The target is an SCP-2 sterol transfer family protein from Desulfoluna.

Target sequence: MNFFKRRLIEHRVKGAVGLINSRAMDLFLETLLSLMRFAFILDRDFRRNIEGFQGRYAFTSRDGRIAASALFDGSRMKVKNRAVDEADVTIVFKDGKALRRFLFSENPDIIKAILDNEISYTGNLNYLAKFAYMAKHLQLNFAS

Starting nanobody binder, numbered sequentially along the chain: EVQLVESGGGLVQAGGSLRLSCVASGINSSLKKMAWYRQPPGNERDWVATIYGRLIYYADSVKGRFTVSRDNAKNTLYLQMNSLEPEDTATYYCWDVKNDIWGQGTLVTVSS

Predicted starting complex, target first:
Amino acid sequence: MNFFKRRLIEHRVKGAVGLINSRAMDLFLETLLSLMRFAFILDRDFRRNIEGFQGRYAFTSRDGRIAASALFDGSRMKVKNRAVDEADVTIVFKDGKALRRFLFSENPDIIKAILDNEISYTGNLNYLAKFAYMAKHLQLNFAS
Amino acid sequence: EVQLVESGGGLVQAGGSLRLSCVASGINSSLKKMAWYRQPPGNERDWVATIYGRLIYYADSVKGRFTVSRDNAKNTLYLQMNSLEPEDTATYYCWDVKNDIWGQGTLVTVSS
């Protein structure tokens, strides 16, 4: 956590807008993951759907500027501001703009994003489907 | 504690080739996720390529001309640059994304 933020800030003045956008999207992703964690705590039906679930999700970007993780250990969800090395699935965004387009889309669709070369992944596709279900519930709960 | 040293930069004519090296050293050094960036004179540092495990990604501007490879035995990351153009003139940096360590850079100048 320590030097990643500083290195992004130390880029050029012209890159400050890009840095702000990339930082905003990285922080926004971490915030959304934290809100999902709170939804896990507050919503009994949501909690029951993922109770006992173990899974390690890493989120990164092709240029390396996005890094976050969601870790499910069967009883809690943990959020980290780095991409863990041993993930069941790693989701790779093209860049911060691709992440922004995905998150602010009216109907985010991860399959379409993969087909459009905005997102790629490695690892177990079943974990990707599970995460998409959880993320859609978070978006609906806070949008309504 | 990880150190990265780039080399192989220099002056080359347009259409020419160069091979850059990035030697990693120190405790916990690895080549698992590494990137090449470049900073043209007076401009922002731009992404060039990333290697992540077996996956390799390239910026559109270099795709087909640049190739990333690594030699784990020598703990060295390579950037093969072919068909160089004057706009490829920049200081090239390698970045260990896991440890957030940058090398010192190596200057590539492409003359017309």

All structures and binding outcomes here are computed, not measured.

The first candidate is Tyr57Phe + Asp100Trp. In the binder's CDR2, Tyr57 rests against target Arg62 and Val92 and hydrogen-bonds to Ser120, while Asp100 in CDR3 has no consistent partner. This variant is predicted to bind far less tightly than the starting design. No reliable binding pose emerges, and either substitution could be responsible.

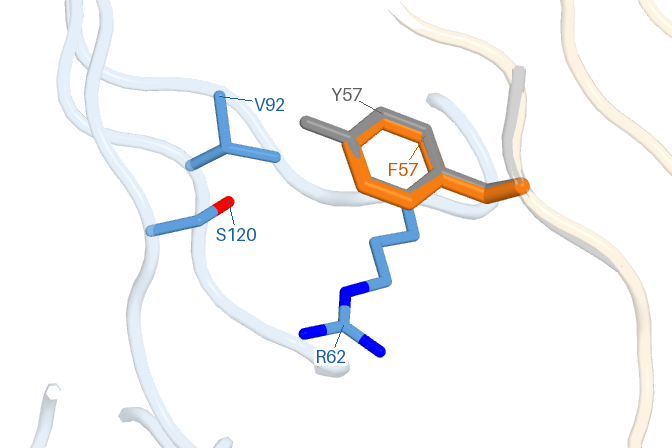
Tyr57Phe overlaid on the earlier pose, with the old side chain gray, the new one orange, and target Arg62, Val92 and Ser120 blue. The close-ups each come from a single predicted structure, whose polar contacts are dashed; some don't hold up in repeat predictions, and the text doesn't count them.

Thr50Lys + Asp100Thr changes Asp100 along with CDR2's Thr50, which hydrogen-bonds to the backbone of target Arg62. Predicted binding is severely impaired. The binder finds no convincing placement, perhaps because lysine is too long for this spot, though its effect is not isolated.

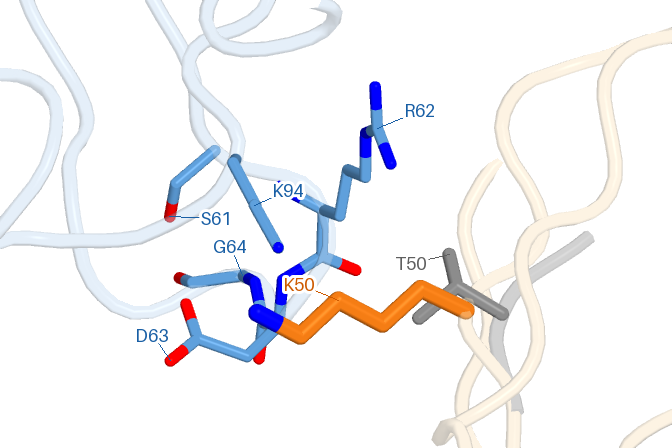
Thr50Lys overlaid on the earlier pose, near target Arg62, Asp63 and Gly64.

Leu55Phe + Val97Ile enlarges CDR2's Leu55, which touches target Thr122, and CDR3's Val97, which touches target Gly64. Modelled in complex, the variant seems about as good a binder and is not kept. Both new residues retain those partners, suggesting room for modest extra bulk. The pose shifts, and binder Lys33 trades its hydrogen bond to target Thr60 for a salt bridge with Asp85.

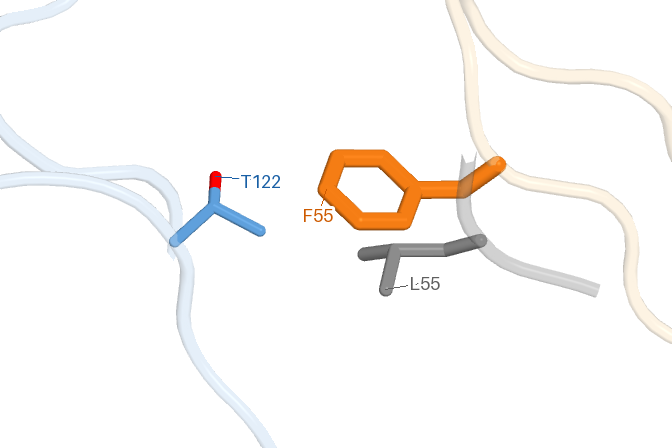
Leu55Phe beside target Thr122.

Asn99Tyr replaces a CDR3 residue with no lasting hold on the target. Its predicted effect on binding is roughly neutral, so the starting design stays. The tyrosine finds no regular partner either. In a shifted pose, binder Lys33 gives up its bond to target Thr60 for the Ala83 backbone and a salt bridge with Asp85.

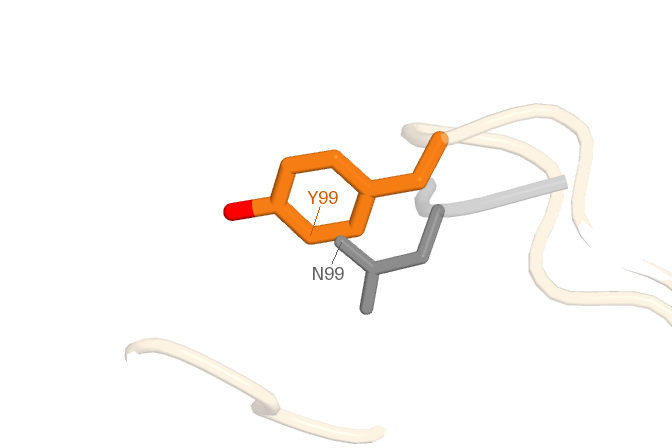
Asn99Tyr, with no target residue near enough to show.

Val97His puts a polar ring where valine meets target Gly64. The computed verdict is much worse binding, with no dependable pose. Since isoleucine is tolerated here, histidine's shape or polarity probably suits this backbone surface less than an aliphatic side chain does.

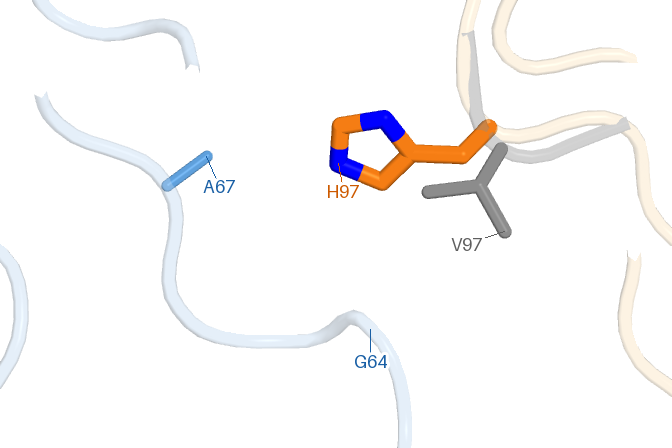
Val97His overlaid on the earlier pose, near target Gly64 and Ala67.

Trp95Ser + Asp100Thr alters CDR3's Trp95, which also lies against target Gly64, and the unengaged Asp100. This would seem to leave predicted affinity far lower. The complex becomes uncertain, plausibly because serine cannot cover the glycine as a broad ring can, although Asp100Thr may contribute.

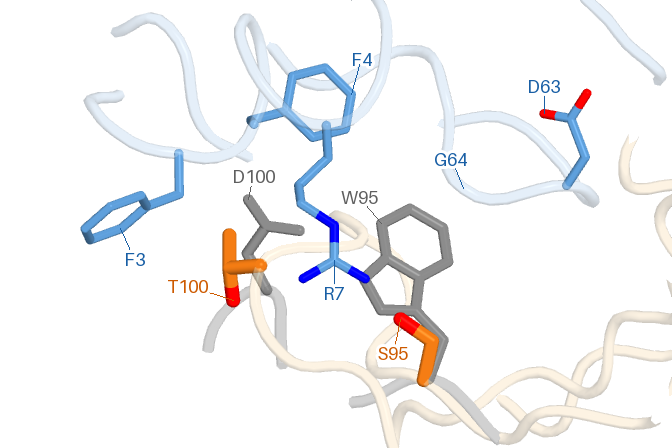
Trp95Ser + Asp100Thr overlaid on the earlier pose, with target Phe3, Phe4, Arg7, Asp63 and Gly64.

Tyr57Phe alone removes the hydroxyl that bonds to target Ser120 from the ring touching Arg62 and Val92. This candidate is predicted to bind more tightly and becomes the best design so far. Phe57 nestles against all three residues, so a nonpolar ring apparently serves better than the hydrogen bond. As the pose adjusts, binder Lys98 gains packing with target Asp85, and binder Lys33 loses its bond to Thr60. The first candidate's loss now points to Asp100Trp, alone or in combination.

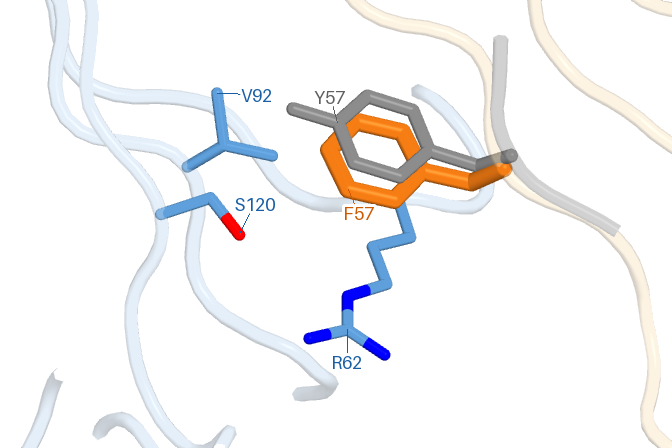
Tyr57Phe among target Arg62, Val92 and Ser120.

Tyr52Phe makes the same change to a CDR2 ring lying on target strand residues Thr60, Thr90 and Val92. Modelled binding is greatly impaired, and no trustworthy pose remains. The packing alone does not explain this, but the hydroxyl may supply a polar anchor.

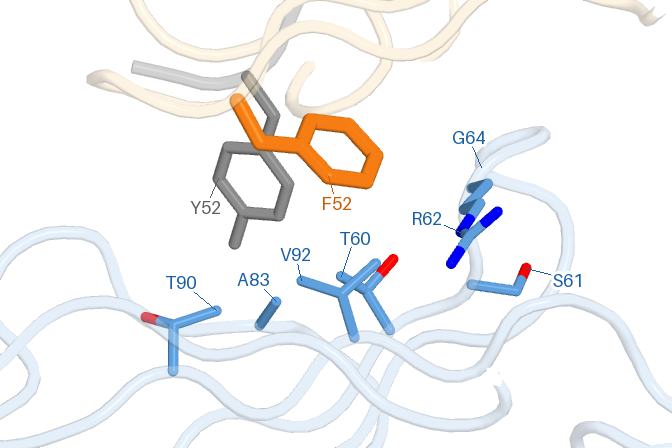
Tyr52Phe with target residues including Thr60, Ser61, Gly64, Thr90 and Val92.

Arg54Thr shortens a CDR2 residue that only grazes target Thr122. In the model, the variant seems little different as a binder and is set aside. Threonine's contact is just as marginal, suggesting that this position contributes little.

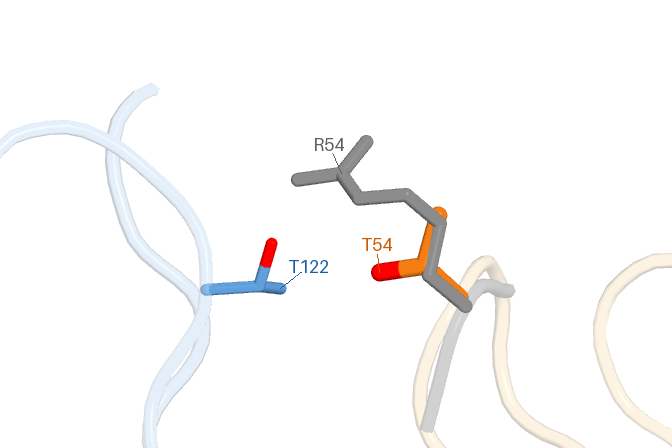
Arg54Thr near target Thr122.

Asn99Tyr returns on the Phe57 background, where Asn99 still lacks a stable partner. Against the best design so far, the expected effect is about neutral, and asparagine stays. The tyrosine again remains unengaged.

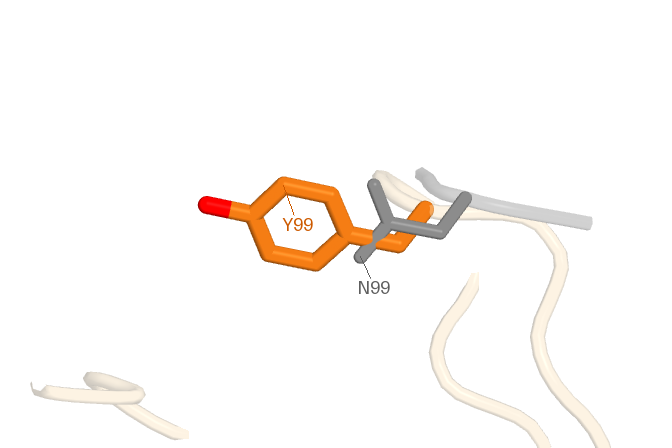
Asn99Tyr, with no target residue within drawing distance.

Thr50Glu + Phe57Tyr replaces the threonine bonded to the target Arg62 backbone and restores the hydroxyl on the ring touching Arg62, Val92 and Ser120. The predicted verdict is sharply worsened binding, without a credible pose. Tyr57 allowed a defined complex earlier, so glutamate's length or charge is the likelier cause.

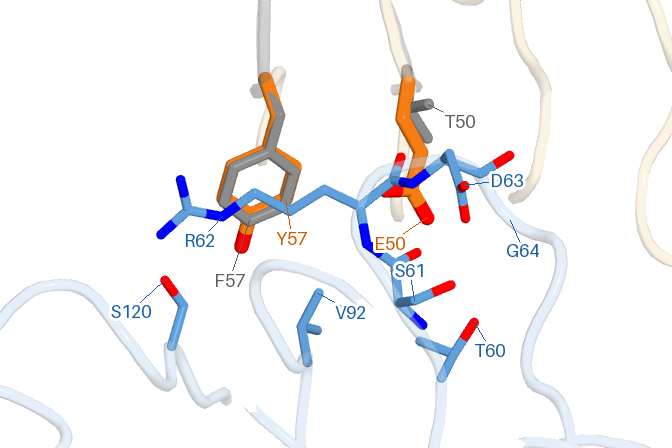
Thr50Glu + Phe57Tyr overlaid on the earlier pose, near target Arg62, Asp63, Val92 and Ser120.

Val97Ile + Lys98Ser changes CDR3's Val97, now only brushing target Gly64, and Lys98, which lies against target Asp85 in a salt bridge. The pair appears to leave computed affinity much higher, and both substitutions carry forward. Ile97 still only skims Gly64, while Ser98 hydrogen-bonds to Asp85 and the target Ala83 backbone. A shift in pose also engages CDR1: binder Lys32 forms a salt bridge with target Glu86, and binder Lys33 meets Ala83 and bonds to the Val84 backbone. The short serine may let this target loop settle closer, though neither substitution is tested alone.

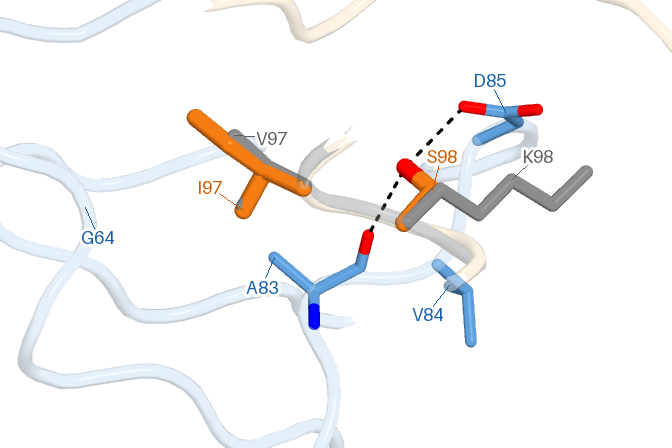
Val97Ile + Lys98Ser, with the old binder overlaid on the new pose, beside target Gly64, Ala83, Val84 and Asp85.

Lys33Phe + Thr50Asn replaces Lys33, which touches target Ala83, Val84 and Thr90 and bonds to the Val84 and Asp85 backbone, and Thr50, still bonded to the target Arg62 backbone. The variant is predicted to bind far less tightly and cannot be placed reliably. Phenylalanine cannot reproduce lysine's hydrogen bonds, and asparagine may fit poorly, so either could explain the loss.

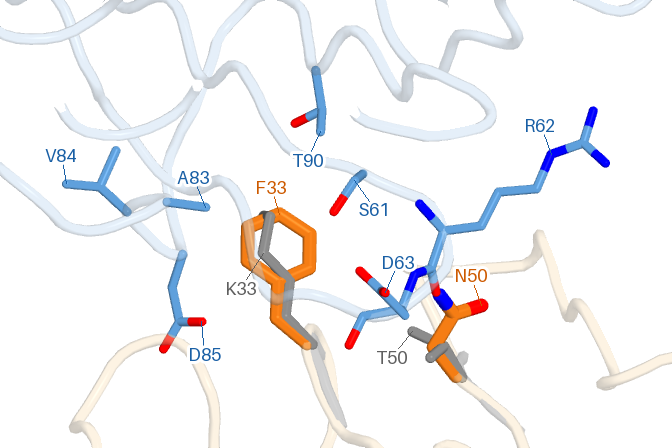
Lys33Phe + Thr50Asn overlaid on the earlier pose, near target Arg62, Ala83, Val84 and Asp85.

Thr50Gln + Phe57Met lengthens the residue bonded to the target Arg62 backbone and removes the ring against Arg62, Val92 and Ser120. Expected binding is heavily impaired, with no well-defined complex. Crowding by glutamine and loss of the flat ring are both plausible reasons.

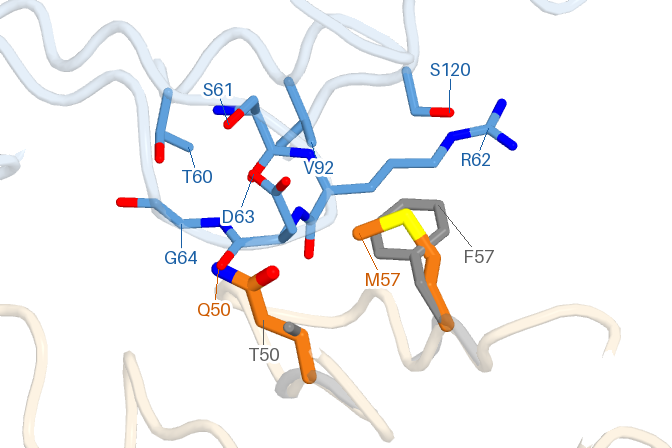
Thr50Gln + Phe57Met overlaid on the earlier pose, near target Arg62, Asp63, Val92 and Ser120.

Thr50Ser removes a methyl group from that same partner of the target Arg62 backbone. Modelled in complex, this seems a stronger binder and becomes the best design so far. Serine keeps the hydrogen bond, while binder Tyr52 loses its packing against target Ser61. These contacts do not explain the gain, but a cramped site would fit both this result and the losses in candidates with longer residues here.

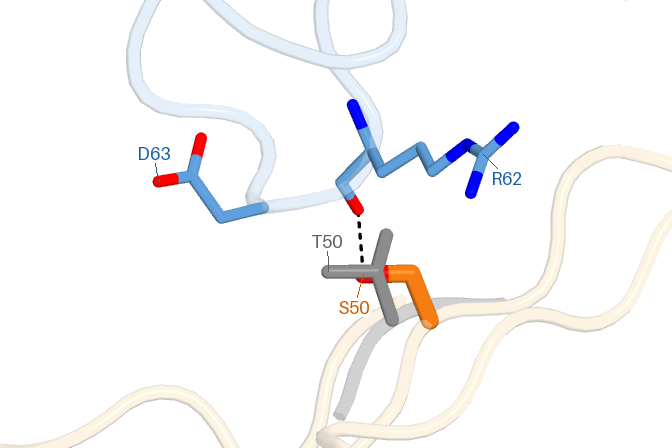
Thr50Ser beside target Arg62 and Asp63.

Ser98Asp replaces the serine that hydrogen-bonds to target Asp85 and the Ala83 backbone. The predicted effect is a large reduction in binding. Asp98 loses those bonds and sets a negative charge beside Asp85. Repulsion probably also explains why binder Ser30 loses its bond to Asp85 and binder Lys33 its bonds to the Val84 and Asp85 backbone, although binder Tyr52 regains its packing with target Ser61.

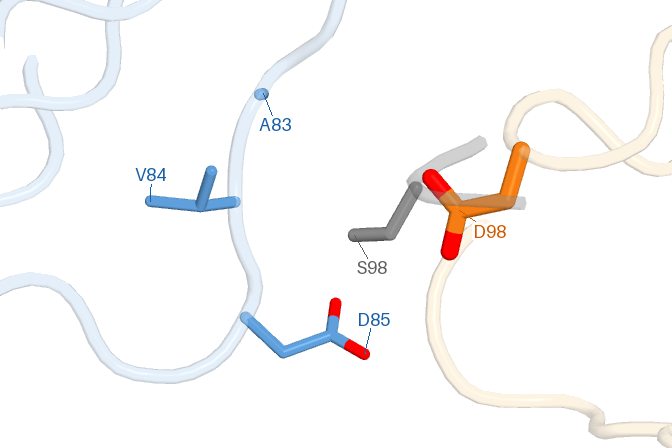
Ser98Asp beside target Ala83, Val84 and Asp85.

The best design overall carries Thr50Ser + Tyr57Phe + Val97Ile + Lys98Ser. It has a confidently modelled interface and is predicted to bind far better than the start.

Final sequence: EVQLVESGGGLVQAGGSLRLSCVASGINSSLKKMAWYRQPPGNERDWVASIYGRLIFYADSVKGRFTVSRDNAKNTLYLQMNSLEPEDTATYYCWDISNDIWGQGTLVTVSS

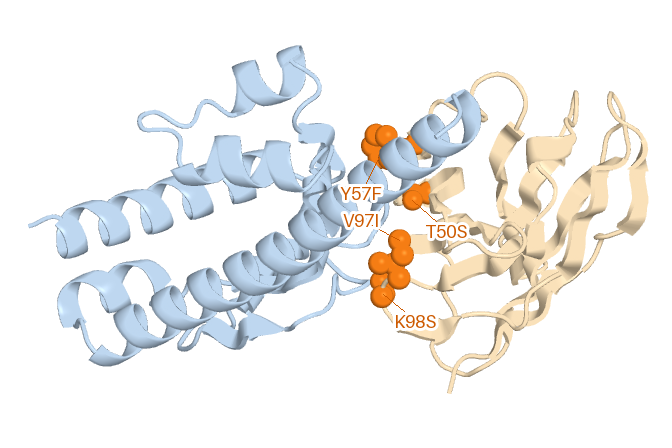
The final complex, with the target pale blue, the binder pale orange and the substituted side chains as orange spheres.

The predictions favor a binder that lays aromatic rings on the target's strands and meets its loops with small hydrogen-bonding residues. Binder position 57 prefers phenylalanine against target Arg62, Val92 and Ser120. Position 52 prefers tyrosine, which in the final model hydrogen-bonds to target Thr60 and the Ser61 and Gly64 backbone. Along the target loop from Arg62 to Arg65, the models favor serine at binder position 50, with Trp95 and an aliphatic residue at 97 over Gly64. Framework Tyr37 and Trp47 also contact this loop but are never varied. The target loop from Ala83 to Glu86 is best met by binder Ser98, supported by Ser30, Lys32 and Lys33.

The predictions argue against a negative charge at binder position 98, histidine at 97 and removal of the Tyr52 hydroxyl. Paired substitutions suggest, less firmly, avoiding residues longer than threonine at 50 and leaving Lys33, Trp95 and Asp100 alone. The substitutions tried at 54, 55 and 99 bring no clear predicted benefit.